# Changes to a minibinder against an Oxalobacteraceae GTPase

The target was a GTPase from Oxalobacteraceae, possibly a single domain of it.

Target sequence: MTLTTLVSGARASTREAAIHAAIEADLAAQGSLQSTALILEGLSDGKFESTMPPGLDIKRIAPGCFCCIGNLTLRVTLNRILRKPPARLYISIADSTHLPQISAFLSSAPYDTLLELTPDLGCAA

Starting binder sequence: DDEEEEDLDLYLTFIKKNKDDILEVIDEEDDPEILIEMEEQLEKIKNKILKNKKLSSKQRYYIQDLFDKFLRRIRKKLEELA

Computed backbone of the complex, before any changes:
Amino acid sequence: MTLTTLVSGARASTREAAIHAAIEADLAAQGSLQSTALILEGLSDGKFESTMPPGLDIKRIAPGCFCCIGNLTLRVTLNRILRKPPARLYISIADSTHLPQISAFLSSAPYDTLLELTPDLGCAA
Amino acid sequence: DDEEEEDLDLYLTFIKKNKDDILEVIDEEDDPEILIEMEEQLEKIKNKILKNKKLSSKQRYYIQDLFDKFLRRIRKKLEELA
Repeated sequence: MTLTTLVSGARASTREAAIHAAIEADLAAQGSLQSTALILEGLSDGKFESTMPPGLDIKRIAPGCFCCIGNLTLRVTLNRILRKPPARLYISIADSTHLPQISAFLSSAPYDTLLELTPDLGCAA
Repeated sequence: DDEEEEDLDLYLTFIKKNKDDILEVIDEEDDPEILIEMEEQLEKIKNKILKNKKLSSKQRYYIQDLFDKFLRRIRKKLEELA
């Protein structure tokens, strides 16, 4: 089972800062970093990846791909990640109005037996 | 303008980097309703990318050819499942 957290907010930098804080909190609580993957909607600014602990599996998805392509992009990315299931997964989503649809998708077969959704991280606007 | 161009570049980059994985997802999918949805969404993505007026004729042809490969694979899979 992969613990999965959806992170939403209008600005990519804010969502990515929330993910960084969550990873640091997990590291502090557990004393070590479990295998962790990130699916990030939006363009890289180059700084986020350099500030993260080494060994993270980071995937970027084009803006707007979560709602417009029948989840094909998310499915491709999830399937690649789940070939070697991480203990933790964060999914960064620009538009919070998509959260119910994405949550329902991740709670449906086949992902319902692979992923366990945790409470969402909402970022201040 | 700049944001739209960056979005289109990311779409194209994703498609180029993941073409084999996209074909694998299509090949592994056995639900015809999902395959029809994939077909519809791939056409939408193709059309969105082709709206970029800065694309050369060579790039347009490559993009059309690549998406036709995905669409033909989906249609073949739908025939096999019928």

All structures and outcomes here come from computational prediction rather than measurement, and real binding may differ.

## Contacts along the binder's first and second helices

Step 1 made the changes F14N and Q41L in the starting binder, which served as the reference. F14, on helix 1, had packed against target T73 and V76. Q41, on helix 2, had lain against target C68 and I69 and hydrogen-bonded to their backbone. Predicted affinity after the pair was reduced, and no reliable pose emerged. Asparagine offers less nonpolar surface than phenylalanine and leucine's side chain cannot hydrogen-bond, so either change could have been responsible.

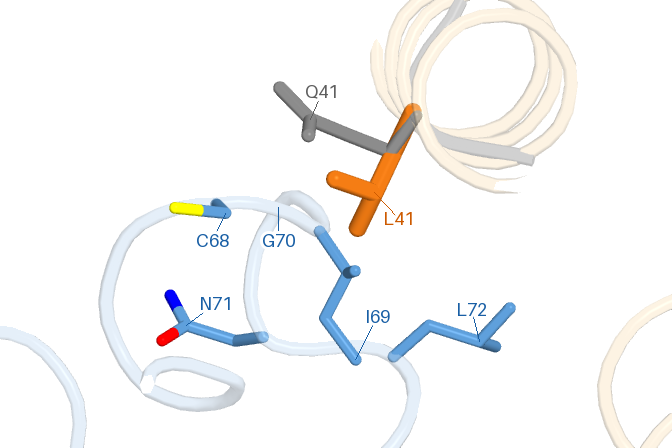
Q41L, laid onto the earlier design's pose near target C68, I69 and L72, with the old side chain gray, the new one orange and the target's residues blue. Here and below, any dashes link polar atoms that lie close in one sampled model; a bond that most other predictions lack is treated as absent in the text.

Step 2 tried E6P on helix 1, where the glutamate had rested on target L43. Predicted binding was flat against the reference, which was kept. P6 only grazed target P63, and binder M38 lost contact with target L72. The glutamate's contact appeared dispensable, and proline may have been tolerated because it sat near the start of the helix.

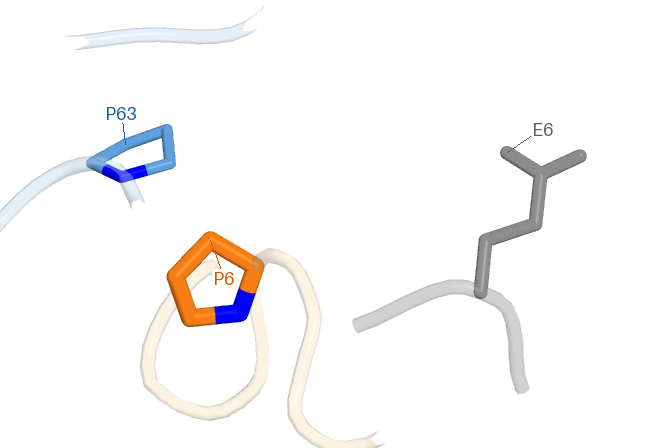
E6P beside target P63, with the old binder laid onto the new pose.

Step 3 combined L10K, F14Y, E29G and E37R. Binder L10 had packed on target L43 and A62, and F14 on T73 and V76. E29, in a binder loop, had formed a salt bridge with target R75, while E37 on helix 2 had brushed target G70. The variant was predicted to bind less strongly than the reference and could not be placed with confidence. Added polarity at two hydrophobic contacts was a plausible cause, as was the missing salt bridge.

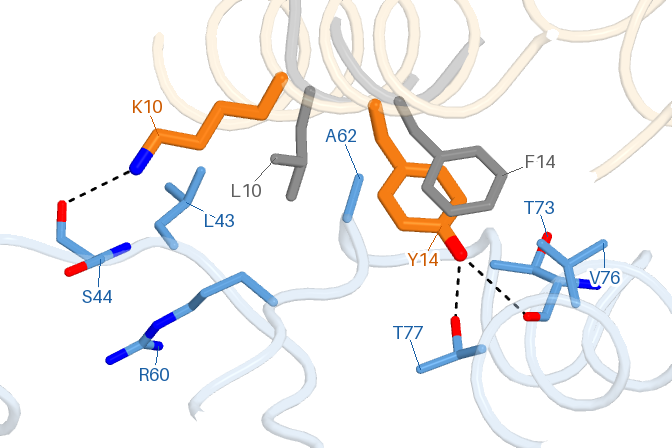
F14Y and L10K with target L43, A62, T73 and V76.

Step 4 paired F14L with E37K, again replacing the binder's ring on target T73 and V76 and the glutamate at the edge of target G70. With these changes, the modelled complex seemed more loosely bound, and its pose was uncertain. Leucine may have been too small to stand in for the ring, although the charge reversal could also have contributed.

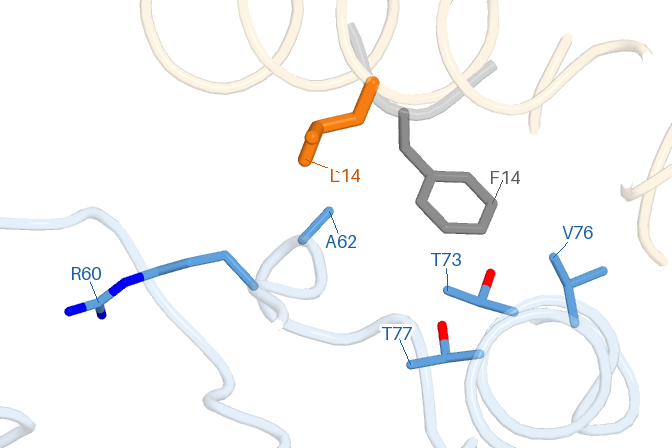
F14L, laid onto the earlier design's pose near target T73 and V76.

## Helix 1 at the target's P63 loop

Step 5 introduced D7V where the binder's aspartate had lain against target P63. The model suggested that this left affinity higher than before, and the variant became the reference. V7 packed on the same proline, while binder M38 lost its contact with target L72. A small nonpolar side chain probably suited the proline ring better than a carboxylate, which is costly to shield from water.

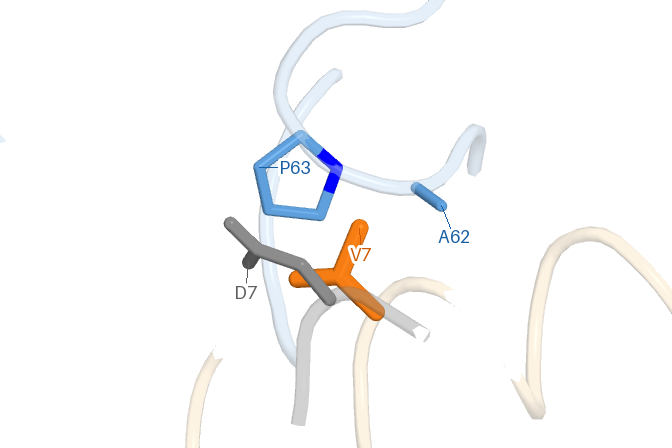
D7V beside target A62 and P63.

Step 6 made E6I, V7Y, Y11I and F14H together. In the reference, these binder residues had touched target L43, P63, C65 and the T73/V76 pair, respectively. The predicted result was a large setback, with no dependable pose. Much of helix 1's binding face had been reshaped at once. Crowding at position 7 or losing the original rings at 11 and 14 could each have mattered.

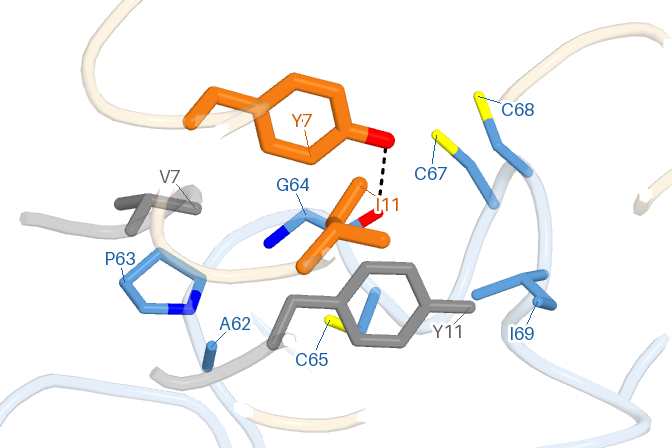
V7Y and Y11I with target A62, P63, G64 and C65.

## The target helix from L72 to R83

Step 7 combined V7T and D21E on binder helix 1. V7 had packed on target P63, and D21 had formed a salt bridge with target R80. Predicted affinity was essentially unchanged, so the reference stayed. T7 still lay on P63, while the longer E21 paired with both R80 and R83 and touched V76. Both changes were conservative, preserving shape at 7 and charge at 21, though a small gain and loss might have cancelled.

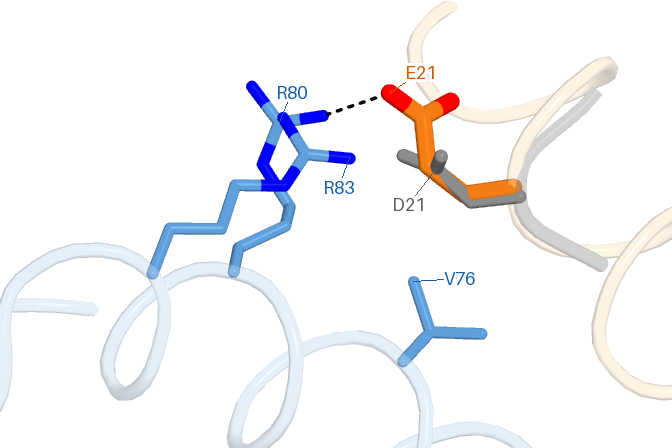
D21E with target V76, R80 and R83.

Step 8 tried Y11S, E24F, V25N and Q41K. Binder Y11 had packed on target C65, E24 had grazed R83, V25 had sat against L72 and R75, and Q41 against C68 and I69. Predicted binding was far down on the reference, and the model settled on no trustworthy arrangement. Loss of nonpolar packing at 11 and 25 offered an explanation, but no single change could be blamed.

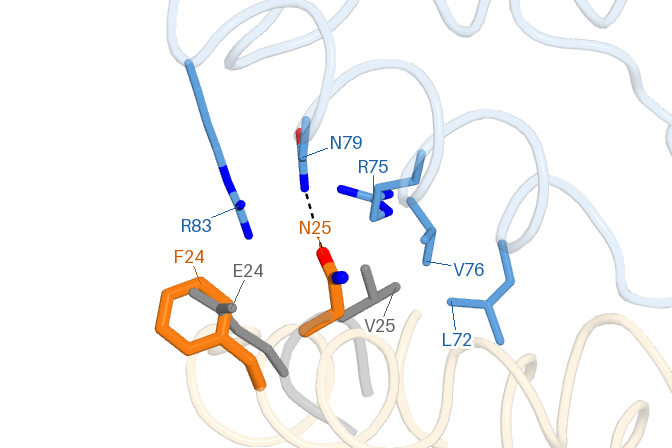
V25N and E24F with target L72, R75, V76 and R83.

Step 9 brought together F14T, D21Q, E29D and Q41M. Binder F14 had covered target T73 and V76, D21 and E29 had paired with R80 and R75, respectively, and Q41 had touched C68 and I69. This variant was expected to bind much less strongly than the reference, and its placement was unresolved. It gave up a ring, a negative charge, some reach and a polar amide, so several contacts may have weakened together.

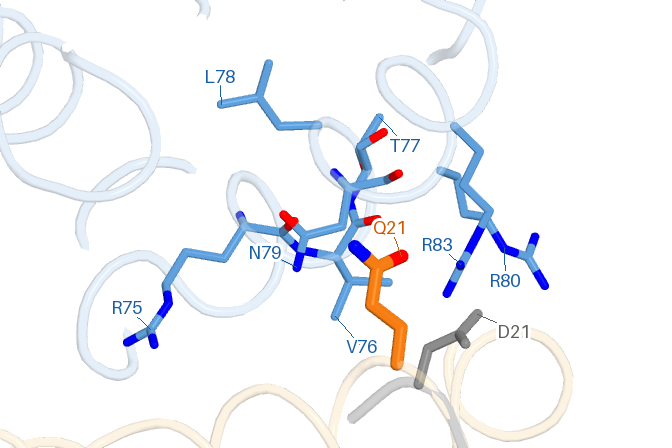
D21Q, laid onto the earlier design's pose near target V76, R80 and R83.

Step 10 made V25Q alone, on helix 1, where the valine had packed against target L72 and R75. The predicted complex seemed more loosely bound and lacked a convincing pose. The leucine and the hydrocarbon stem of the arginine probably favored a compact nonpolar partner over a longer, polar one.

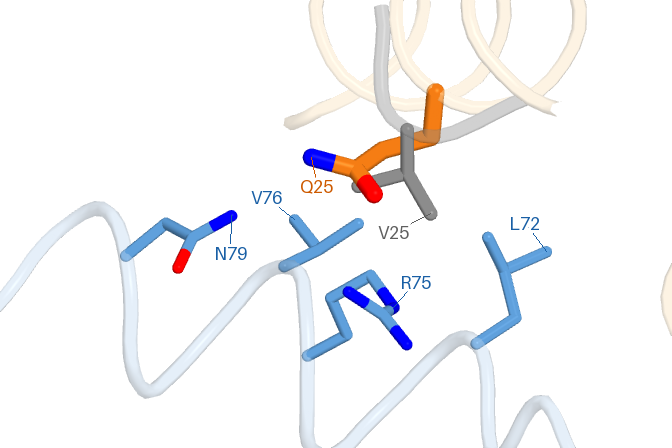
V25Q with target L72, R75, V76 and N79.

## Helix 2 and the target surface from C68 to R75

Step 11 tested E37R by itself. The binder's glutamate had made only glancing contact with target C67, I69 and G70. The model left affinity about where it had been, and the reference was retained. R37 merely brushed target C68, suggesting that charge mattered little here. In hindsight, this pointed toward the other changes in steps 3 and 4, especially the shared loss of F14, without proving the case.

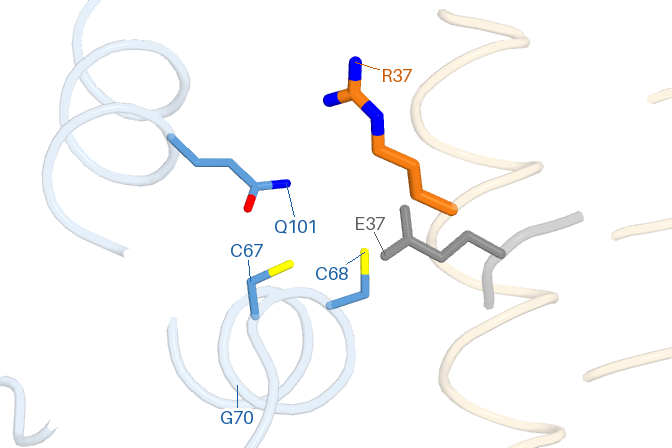
E37R near target C67, C68 and G70.

Step 12 paired M38Y and K44H on helix 2. Binder M38 had been packing on target I69, whereas K44 had no lasting contact with the target. The pair was a predicted improvement and was carried forward. Y38 packed on target L72 and hydrogen-bonded to R75, and H44 lay against C68. Binder Y11 gained a hydrogen bond to the backbone of target P63 and D21 packed against R80, while E29 lost its salt bridge with R75. Tyrosine's ring and hydroxyl seemed well matched to a leucine beside an arginine, but its contribution was not separated from the histidine's.

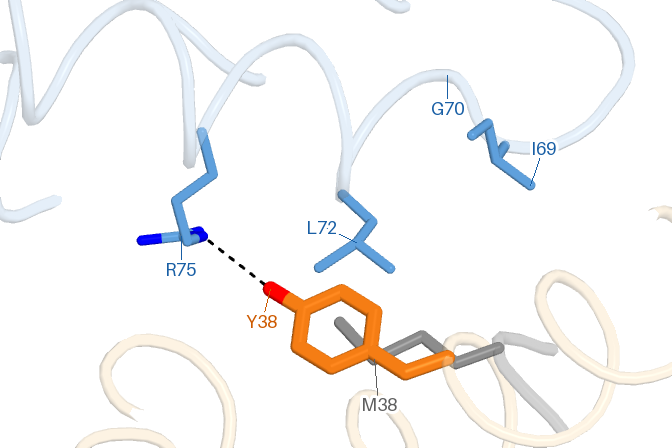
M38Y with target I69, G70, L72 and R75.

Step 13 introduced E37S. In the new reference, the binder's glutamate had no persistent target contact. Predicted affinity improved, and this variant became the reference. S37 lay against target I69 and hydrogen-bonded to its backbone. Binder L10 gained packing on target L43 and Y38 on G70, while Q41 and I45 lost packing on I69 and H44 on C68. A short hydroxyl side chain could apparently meet the loop's backbone in a way that the long glutamate and arginine had not.

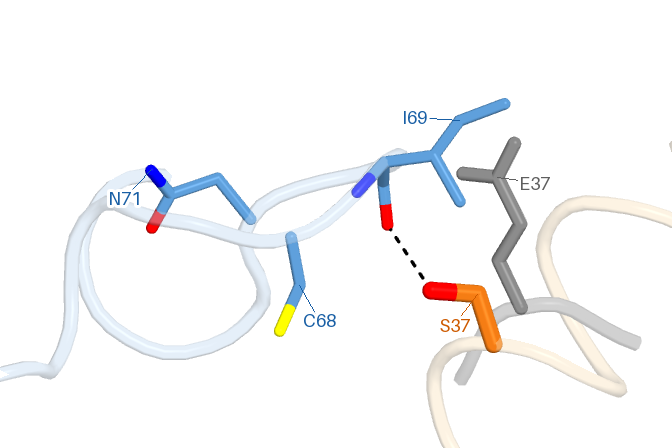
E37S with target C68, I69 and N71.

Step 14 tried V25D where the binder's valine had nestled among target L72, R75 and V76. Computed binding fell far below the reference, and no credible pose was found. Despite the nearby arginine, burying a carboxylate against leucine and valine was probably too costly. Together with V25Q, this suggested that the site needed a nonpolar side chain.

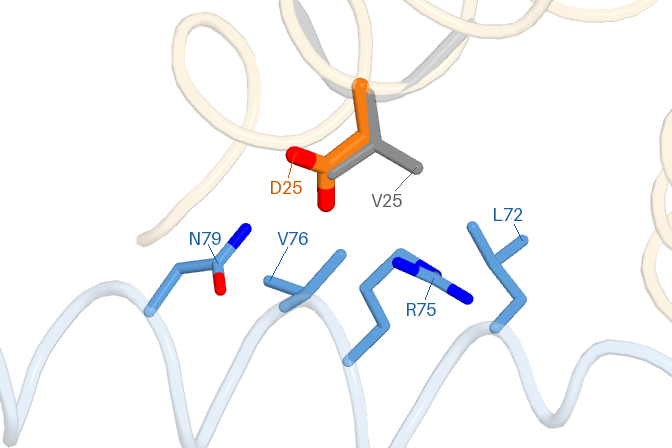
V25D, laid onto the earlier design's pose near target L72, R75 and V76.

## Helix 1 against target L43 and the R60–I61 strand

Step 15 made L10M, replacing a binder leucine that had packed on target L43 and A62. The variant was predicted to bind about as strongly as the reference and was not kept. M10 reached target R60 and I61 and still touched A62, but left L43. The flexible methionine seemed to trade one nonpolar contact for others of similar worth.

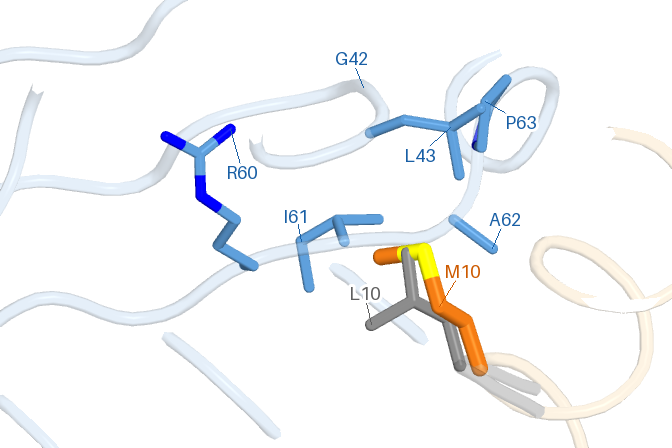
L10M with target L43, R60, I61 and A62.

Step 16 tried E6W, the binder's glutamate having rested on target L43. The modelled complex seemed just as tightly bound, and the reference stood. W6 packed on L43, while binder L10 lost its own contact there. The large ring may simply have taken over surface that was already covered.

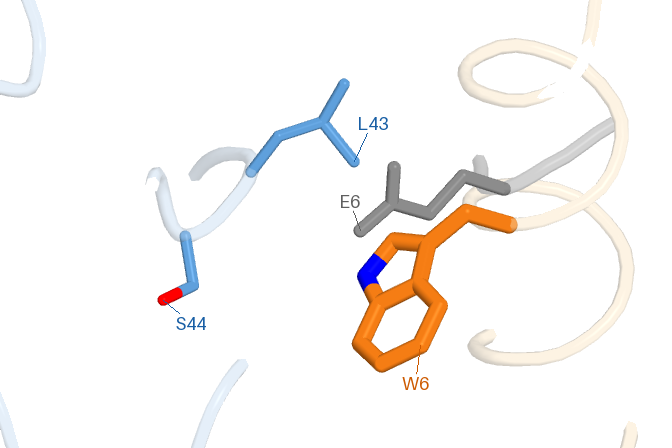
E6W beside target L43 and S44.

Step 17 combined E6R, L10M, E24A and E33A. Binder E6 had touched target L43, and L10 both L43 and A62. E24 on helix 1 had skimmed target R83, and E33 on helix 2 had skimmed I69. The model put affinity higher than before, making this the reference. R6 packed on L43 and hydrogen-bonded to the backbone of target S44. M10 spanned L43, R60, I61 and A62, and neither alanine held a stable contact. Because L10M alone had been neutral, the gain probably involved its companions. The new hydrogen bond and the removal of peripheral negative charges were both candidates.

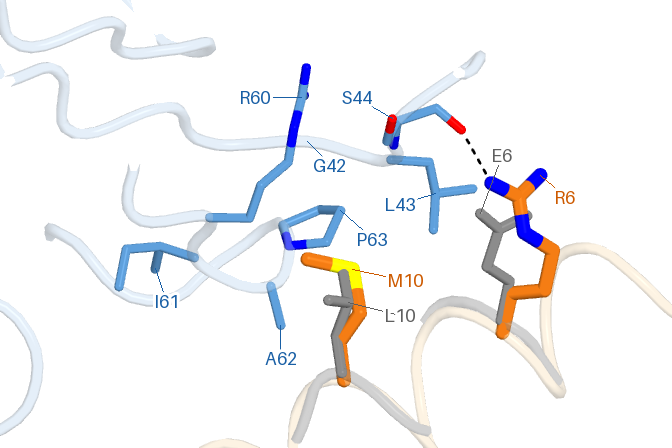
L10M and E6R with target L43, S44, R60, I61 and A62.

## The binding surface as a whole

The design from step 17 was the best overall, carrying E6R, D7V, L10M, E24A, E33A, E37S, M38Y and K44H. It was predicted to bind far better than the starting binder, and its interface was modelled with confidence.

Final binder sequence: DDEEERVLDMYLTFIKKNKDDILAVIDEEDDPAILISYEEQLEHIKNKILKNKKLSSKQRYYIQDLFDKFLRRIRKKLEELA

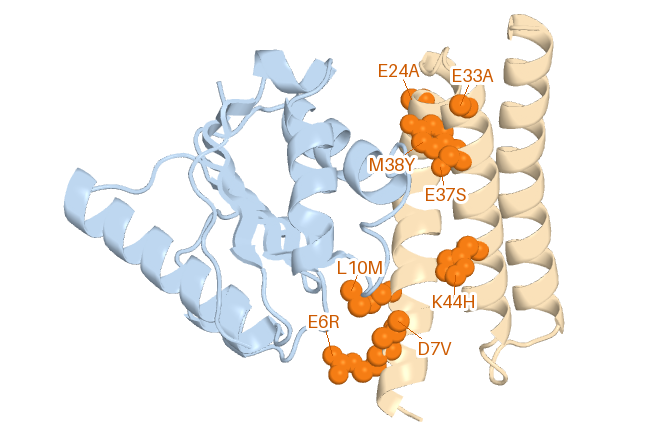
The whole final complex, with the target pale blue, the binder pale orange and side chains that differ from the start shown as orange spheres.

The predictions favored a largely nonpolar face on binder helix 1, edged by polar contacts. At the target's L43 and R60–P63 patch, that meant a small uncharged residue at 7, leucine or methionine at 10, and Y11 packing on A62 while hydrogen-bonding to the backbone of P63. Position 6 was permissive, with arginine able to reach the backbone of target S44.

Along the target helix, the favored binder placed F14 on T73 and V76, I22 on V76, and V25 among L72, R75 and V76. Binder N18 hydrogen-bonded to target R80, and an acidic residue at 21 paired with R80 and R83. On helix 2, the predictions favored serine at 37, which had reached the backbone of target I69 when introduced, although that contact was not evident in the final model. Binder Y38 and L42 covered target L72, with Y38 also hydrogen-bonding to R75, and Q41 bonded to the backbone of I69 and L72.

The clearest thing to avoid was a polar or charged residue at binder position 25. Every variant that replaced F14, Y11 or Q41 also lost predicted affinity, though always alongside other changes, so the predictions supported keeping those residues without isolating the worth of each.